Biochemist: The target is a DUF4382 domain-containing protein from Chitinophaga: MRQLIALAGILLLISACKHDDNEPIRKFTSFQVDSLIVLAEDPTAVLTPANLTDNDATNDYPVLNILATGNHDETVQFSLISETENIQTGDYSSTIYGNAFQLGFAGLDYNLQANFNYGTLNLHITKVIDTLIEGSFDGELVDTTGTISPKPLVKGFLRVVFKRDTL

The starting design is an 88-residue minibinder: MSDDARIARATIRDADGRAREAEAVVFEDDDDGVEAIQVLEDPDPDDPDVSREIDDVTLTIPQSALDDVESVTLERDGDDVTVTLSDE

Predicted structure:
Amino acid sequence: MRQLIALAGILLLISACKHDDNEPIRKFTSFQVDSLIVLAEDPTAVLTPANLTDNDATNDYPVLNILATGNHDETVQFSLISETENIQTGDYSSTIYGNAFQLGFAGLDYNLQANFNYGTLNLHITKVIDTLIEGSFDGELVDTTGTISPKPLVKGFLRVVFKRDTL
Amino acid sequence: MSDDARIARATIRDADGRAREAEAVVFEDDDDGVEAIQVLEDPDPDDPDVSREIDDVTLTIPQSALDDVESVTLERDGDDVTVTLSDE
């Protein structure tokens, strides 16, 4: 009798100690464009190292590329310039050349974008833990084809895990 | 303007008095508190998310959750939030 009670007590403690160590982290980006709400699960994020050996000065910095598919088959893309190979918290807004956001729609010829030349992206990376990144963003998206008017981008959030691109 | 966004566990109490839990993105201002909540539930093309401003808070939630809703009460419980939907 006593030995069985002691074993049950030990088993309960072991089960309690296992809690939360391996819970999956949801990776996603979500945002609102005008009245459209986009949720894109499981983005692909790749940090491409700087290439200082070609004739193209535009790739002299590491670039974080984030790609995701929205819940209505939207195409979501971020390109974020990192100052170093170790991406840091801070401002990744479109006032810095190379920081960009693009939203495409299935079956439509236009894209909405924000970059140095068109629209506005305000993006702030608020957390970096190893390869886990969280950030918030807003701005204004522009269709350079002139088909639709500029659209507000609000309530943007992203949480991604990136892989380093190796040679 | 300077909203911080974070992930929280949200308890959603609907107008029928039922409760459920979901992840949410909470947009907060240090001075003004919660300005917006996006409730993250599985996408359903027959019950899409909608955004509604109620009492100066923008709530994004599946459309069916807002049936007969007239007000929203938001409460913080540590890092978590409780969203109470009311037909009054």
């Amino acid at each position: 009798m006593r030995q069985l009670i002691a074993l049950a007590g030990i088993l309960l403690l072991i089960s309690a100690c296992k809690h939360d160590d391996n819970e999956p982290i949801r990776k996603f980006t979500s945002f609102q464009v005008d009245s459209l709400i986009v949720l894109a699960e499981d983005p692909t994020a790749v940090l491409t190292p700087a290439n200082l050996t070609d004739n193209d000065a535009t790739n002299d910095y590491p670039v974080l590329n984030i790609l995701a598919t929205g819940n209505h088959d939207e195409t979501v893309q971020f390109s974020l310039i990192s100052e170093t190979e170790n991406i840091q918290t801070g401002d990744y807004s479109s006032t810095i050349y190379g920081n960009a956001f693009q939203l495409g729609f299935a079956g439509l010829d236009y894209n909405l974008q924000a970059n140095f030349n068109y629209g506005t992206l305000n993006l702030h990376i608020t957390k970096v833990i190893d390869t886990l990144i969280e950030g918030s963003f807003d701005g204004e998206l522009v269709d350079t084809t002139g088909t639709i008017s500029p659209k507000p981008l609000v309530k943007g959030f992203l949480r991604v895990v990136f892989k380093r691109d190796t040679l | 303007m300077s909203d911080d966004a974070r992930i929280a566990r949200a308890t959603i109490r609907d107008a029928d008095g039922r409760a459920r839990e979901a992840e949410a993105v909470v947009f907060e201002d240090d001075d003004d508190g919660v300005e917006a909540i996006q409730v993250l539930e599985d996408p359903d093309p027959d019950d899409p998310d909608v955004s509604r401003e109620i009492d100066d808070v923008t709530l994004t939630i599946p459309q069916s959750a807002l049936d007969d809703v007239e007000s929203v009460t938001l409460e913080r419980d540590g890092d978590d939030v409780t969203v109470t939907l009311s037909d009054e």

Structural biologist: All the structures and binding effects we discuss are computed predictions, not laboratory measurements.

Biochemist: What do the binder substitutions Ile7→Pro and Gln38→Gly together do to binding?

Structural biologist: Negative, and the predicted loss is large. Ile7, on the binder's first strand, originally rests against target Phe28, Phe157 and Arg159, while Gln38, on the third, hydrogen-bonds to target Ser30. The variant cannot be placed reliably. Proline and glycine can both destabilize strands, so either could be responsible.

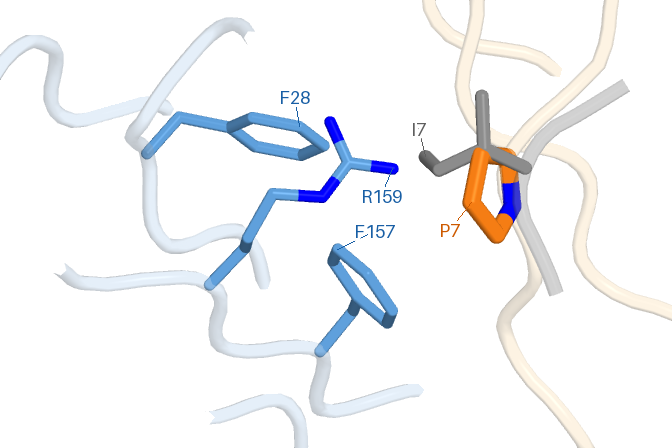
Ile7→Pro near target Phe28, Phe157 and Arg159, with the old side chain gray, the new one orange and target residues blue. Throughout, dashed lines are the polar contacts of just the one model drawn; the text goes by what most predictions agree on, which may be fewer bonds.

Biochemist: If we introduce Glu41→Ala and Val57→Ile, should the binder improve?

Structural biologist: Yes, improvement is expected, and this becomes the working design. Binder Glu41, on the third strand, only grazes target Arg26, whereas Ala41 makes a backbone hydrogen bond to it. On the fifth strand, Val57 has no stable contact and Ile57 brushes target Lys155. The binder shifts, also bringing its Pro43 against Arg26. Neither substitution can take the credit alone.

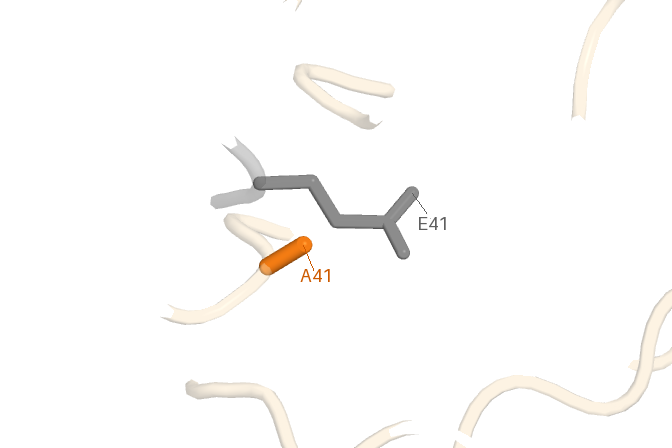
Glu41→Ala, with no target residue close enough to draw.

Biochemist: Is a variant with Ile7→Pro and Val25→Thr a stronger binder than the working design?

Structural biologist: No, it is predicted to be far weaker, with no dependable binding arrangement. Beforehand, Ile7 touches target Phe157, and second-strand Val25 touches both Phe28 and Phe157. Proline may distort the strand, while threonine would bring a hydroxyl to an aromatic patch.

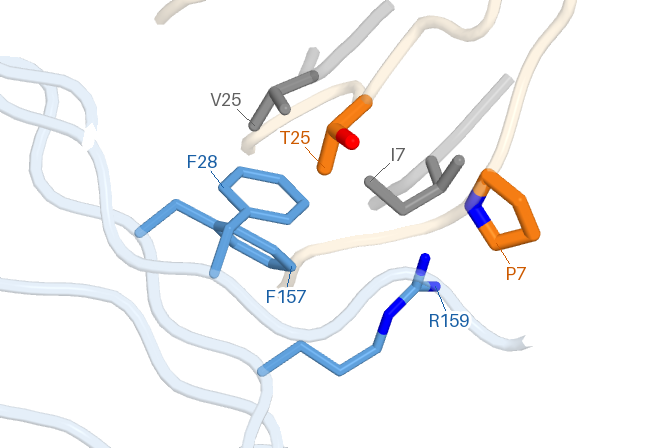
Ile7→Pro and Val25→Thr, overlaid on the earlier pose beside target Phe28, Phe157 and Arg159.

Biochemist: Is binding preserved, improved or reduced following Asp4→Glu?

Structural biologist: Preserved, by prediction, so the working design stays. First-strand Asp4 skims target His124 and Thr126, and glutamate holds no lasting contact. Keeping the charge at such a peripheral spot seems to change little.

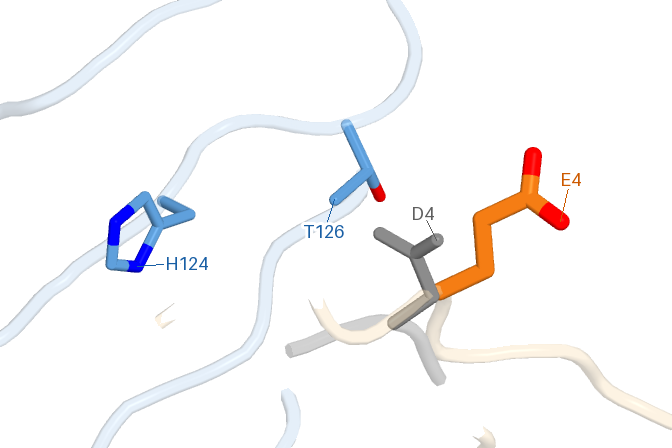
Asp4→Glu near target His124 and Thr126.

Biochemist: How do you evaluate the effect of Glu53→His on affinity?

Structural biologist: Predicted affinity decreases. Glu53, on the fourth strand, forms a salt bridge with target Lys155. Histidine instead hydrogen-bonds to target Gln32 and leans on Ile37, while binder Asp56 and Thr58 lose their hydrogen bonds to Lys155. The new contacts apparently cannot replace the network around that lysine.

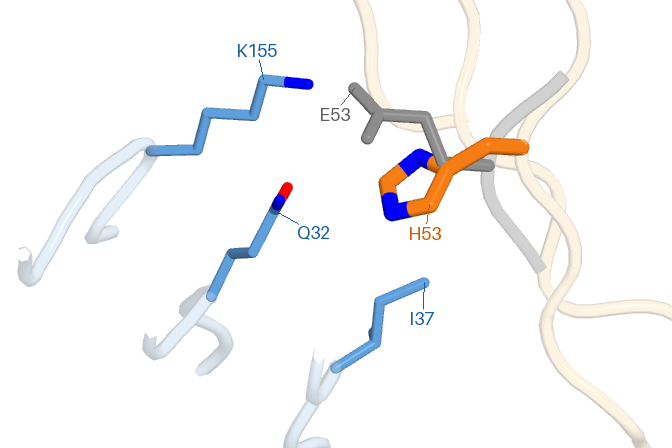
Glu53→His with target Gln32, Ile37 and Lys155.

Biochemist: Might the Leu74→Val variant bind more poorly?

Structural biologist: No, it is expected to bind better, and Val74 joins the working design. Neither side chain at this sixth-strand position keeps contact with the target. Binder Ile7 regains its packing against target Arg159, but the contacts offer no direct explanation.

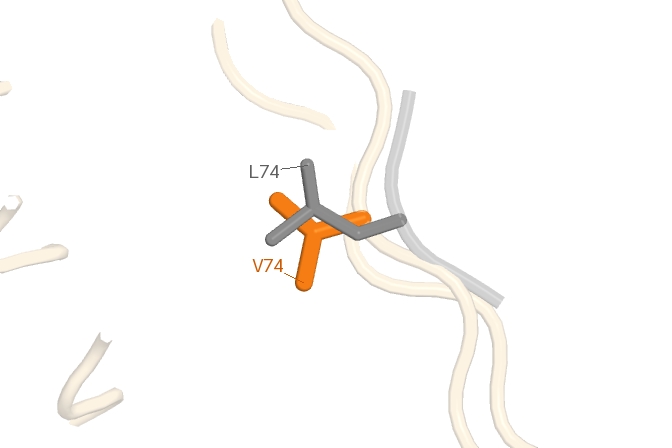
Leu74→Val, with the old binder overlaid on the new pose and no target residue nearby.

Biochemist: What is the effect of Thr60→Ser?

Structural biologist: Positive, with a large predicted gain, so it is carried forward. Fifth-strand Thr60 lightly touches target Ile37 and Leu39, and serine brushes only Leu39. The binder shifts, so that its Leu40 packs against target Arg26 and its Asp49 forms a salt bridge there, although its Gln38 lets go of target Lys155. Removing a methyl group may let the binder settle more favorably.

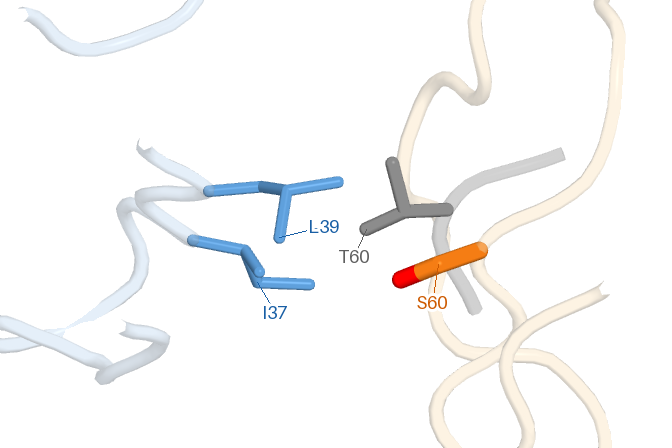
Thr60→Ser beside target Ile37 and Leu39.

Biochemist: Should we expect Leu40→Met to improve the binder?

Structural biologist: No, expect a steep decline. Third-strand Leu40 lies against target Arg26 and Phe28. Methionine keeps both, adding target Leu39 and a backbone hydrogen bond to Arg26, but the binder moves and its Asp49 loses a backbone hydrogen bond to target Asn71. Branched leucine may simply fit better than a longer, more flexible chain.

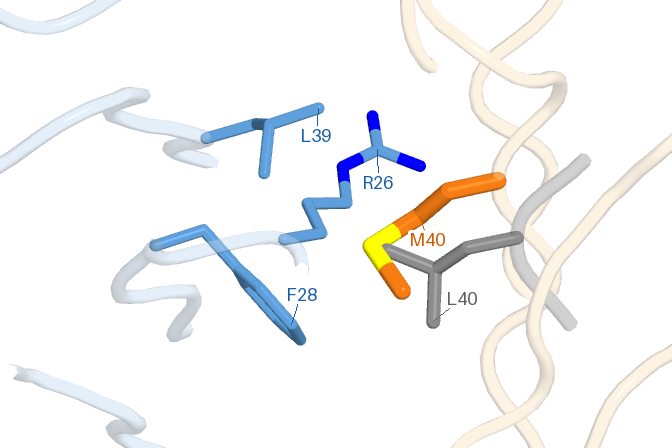
Leu40→Met with target Arg26, Phe28 and Leu39.

Biochemist: Does Ala5→Val give a stronger binder than the working design?

Structural biologist: No, a much weaker one is predicted. Ala5, on the first strand, sits against target Phe157. Valine also reaches target Ser136, but the pose shifts and binder Ile7 comes off target Phe28. The extra bulk probably disturbs a close fit.

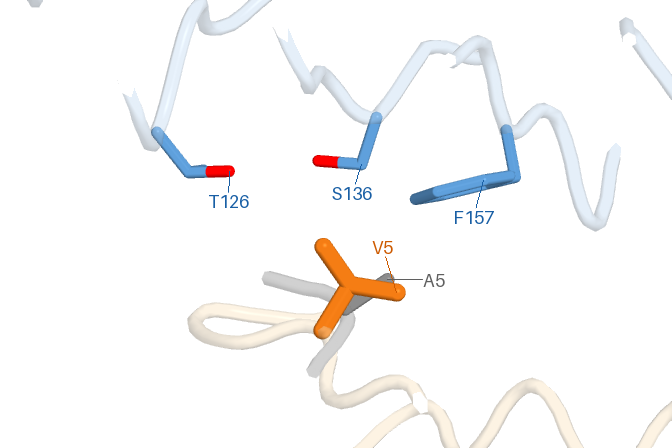
Ala5→Val near target Thr126, Ser136 and Phe157.

Biochemist: With Asp49→Ser and Ile61→Met, is binding preserved, improved or reduced?

Structural biologist: Greatly reduced in the prediction. Loop residue Asp49 pairs with target Arg26 and has that backbone bond to Asn71, whereas serine merely grazes target Ile37. Position 61, on the fifth strand, has no stable target contact either way. Binder Glu23 also swaps its salt bridge from target Arg159 to Arg26. Losing the aspartate is a plausible cause, but this design doesn't isolate it.

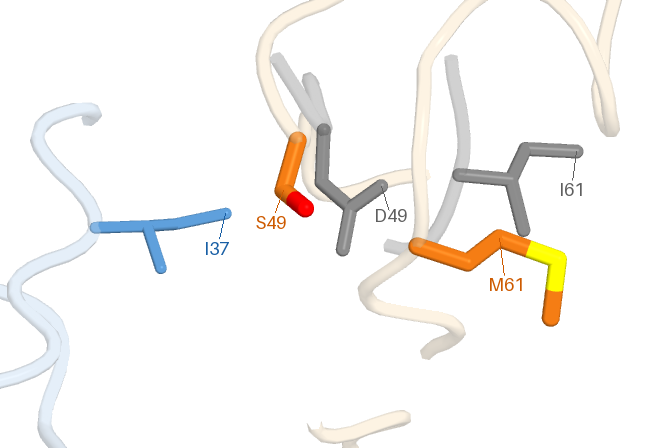
Asp49→Ser and Ile61→Met with target Ile37, the old binder overlaid on the new pose.

Biochemist: What does Ile7→Asp do to affinity?

Structural biologist: Computed affinity falls sharply. Isoleucine covers target Phe28, Phe157 and Arg159. Aspartate keeps Phe157 and forms a salt bridge with Arg159, but it loses Phe28 and sits near the like-charged target Glu134. Several contacts with target Arg26 also vanish as the binder moves. This site appears to value hydrophobic packing over a charge pair.

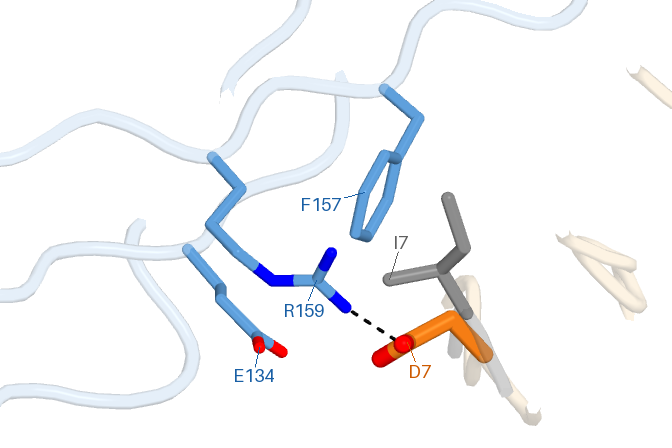
Ile7→Asp with target Glu134, Phe157 and Arg159, the old binder overlaid on the new pose.

Biochemist: Might Ala36→Gln make binding poorer?

Structural biologist: Yes, much poorer binding is expected. Both residues pack against target Lys155 from the third strand, but glutamine comes with a shifted pose. Its size may be the trouble, though the contacts don't show why.

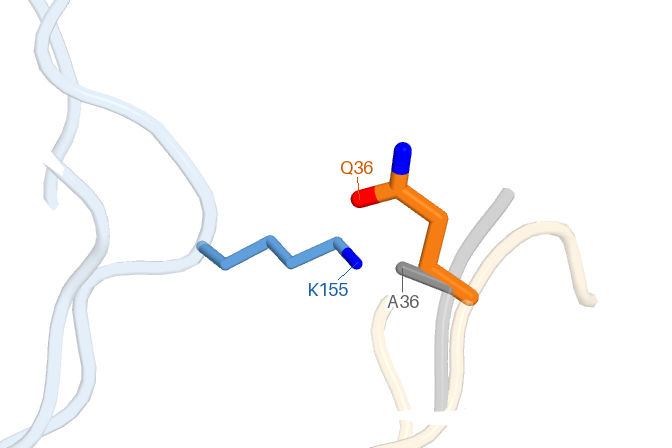
Ala36→Gln beside target Lys155.

Biochemist: What is the effect of Asp4→Pro?

Structural biologist: Negative, the prediction says. Asp4 skims target His124, Thr126 and Ser136, while proline brushes Lys155 in a different pose. Since glutamate is tolerated here, I suspect proline's constraint on the strand backbone more than the loss of those faint contacts.

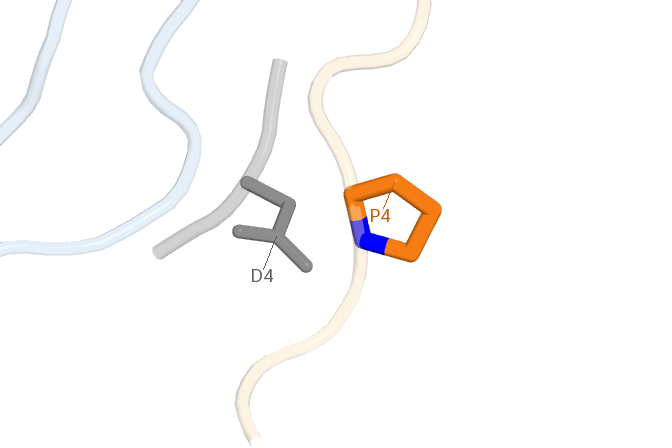
Asp4→Pro, with the old binder overlaid on the new pose and no target residue within drawing range.

Biochemist: If we introduce Pro43→Trp, should we expect improvement?

Structural biologist: No, expect a large decline. Pro43 rests on target Arg26 from a loop, and with tryptophan no convincing complex emerges. The big ring may not fit, or the loop may need proline's rigidity.

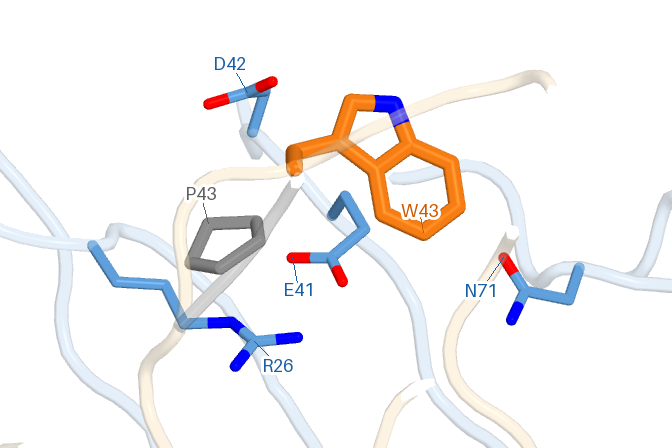
Pro43→Trp, overlaid on the earlier pose near target Arg26, Glu41, Asp42 and Asn71.

Biochemist: Is the Asp49→Leu variant stronger than the working design?

Structural biologist: No, it is modelled as weaker. Leucine removes a negative charge near target Glu41, but gives up the salt bridge to target Arg26 and the backbone bond to Asn71, leaving only glancing contacts. Those polar interactions seem to outweigh the repulsion.

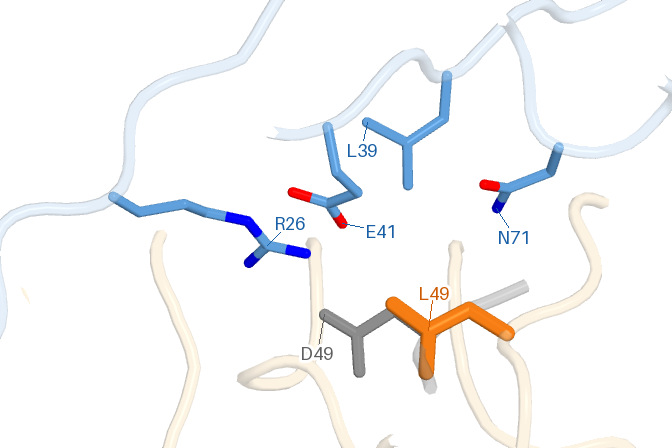
Asp49→Leu with target Arg26, Leu39, Glu41 and Asn71.

Biochemist: Do Glu23→Asp and Arg52→Gln preserve, improve or reduce binding?

Structural biologist: They reduce predicted binding. Binder Glu23, on the second strand, pairs with target Arg159, while the shorter aspartate pairs with Arg26 in a shifted pose. Fourth-strand position 52 only grazes target Ile37 with either residue. The change of partner may matter, but so may the lost positive charge.

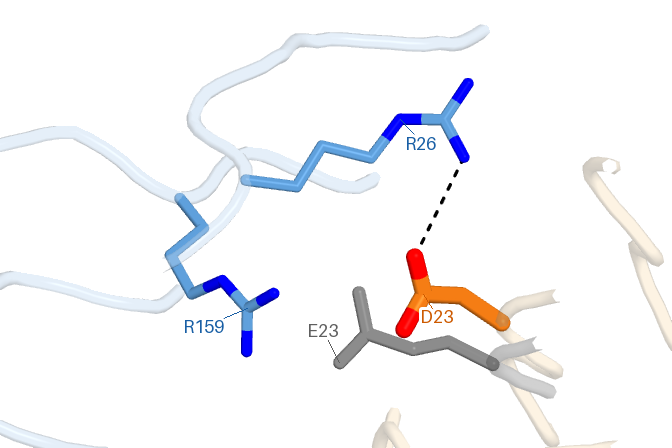
Glu23→Asp with target Arg26 and Arg159.

Biochemist: How would you assess the affinity after Ala5→Gly?

Structural biologist: It is predicted to decrease. Glycine makes a backbone hydrogen bond to target Ser136, and binder Asp4 engages target His124 and Thr126, but alanine's packing on target Phe157 is gone. The missing methyl group and a more flexible strand probably cost more than those contacts return.

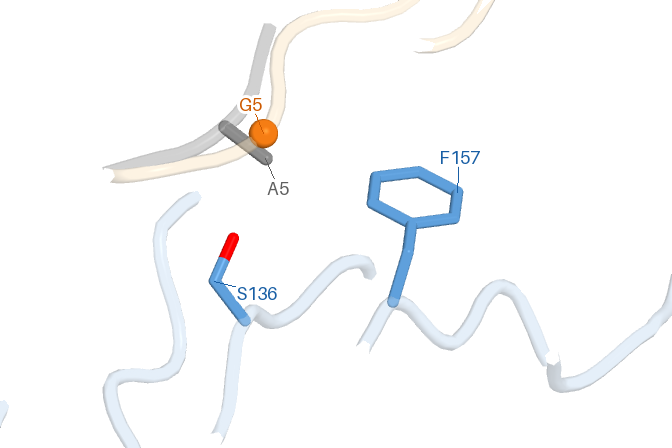
Ala5→Gly beside target Ser136 and Phe157.

Biochemist: Might the Ala5→Leu variant bind more poorly?

Structural biologist: Yes, far poorer binding is expected. Where alanine meets target Phe157, leucine finds no lasting contact. The binder shifts and its Asp49 loses the bond to target Asn71. As with valine, there seems to be too little room.

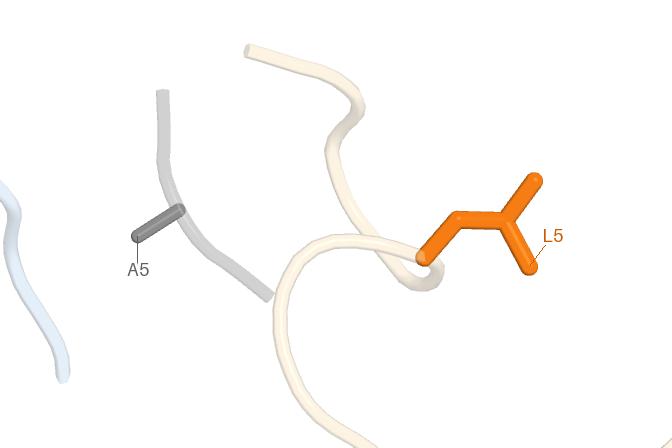
Ala5→Leu, with the old binder overlaid on the new pose and no target residue near enough to show.

Biochemist: Which design comes out best overall?

Structural biologist: The one carrying Glu41→Ala, Val57→Ile, Thr60→Ser and Leu74→Val. It is predicted to bind far better than the start, with a confidently modelled interface: MSDDARIARATIRDADGRAREAEAVVFEDDDDGVEAIQVLADPDPDDPDVSREIDDITLSIPQSALDDVESVTVERDGDDVTVTLSDE

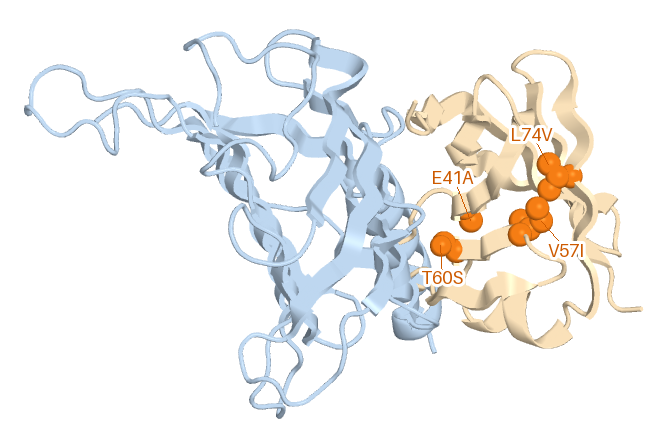
The final complex, with the target pale blue, the binder pale orange and side chains that differ from the start as orange spheres.

Biochemist: So what does this target want from a binder?

Structural biologist: The predictions favor closely fitted hydrophobic side chains over target Phe28 and Phe157: alanine at binder position 5, isoleucine at 7 and leucine at 40, with Val25 alongside. Around them, they favor acidic partners for the target's basic residues, pairing binder Asp49 with Arg26, Glu53 with Lys155 and, less certainly, Glu23 with Arg159. Binder Pro43 and the backbone at Ala41 also engage target Arg26. Small residues are preferred at binder positions 36 and 60, alanine and serine respectively, and valine at 74 helps without a steady contact.

They disfavor proline in the first strand, a negative charge at binder position 7, added bulk at 5, 36 or 43, glycine at 5, and giving up the salt bridges. Extra contacts alone are a poor guide, since several designs gain some and are still predicted to bind worse.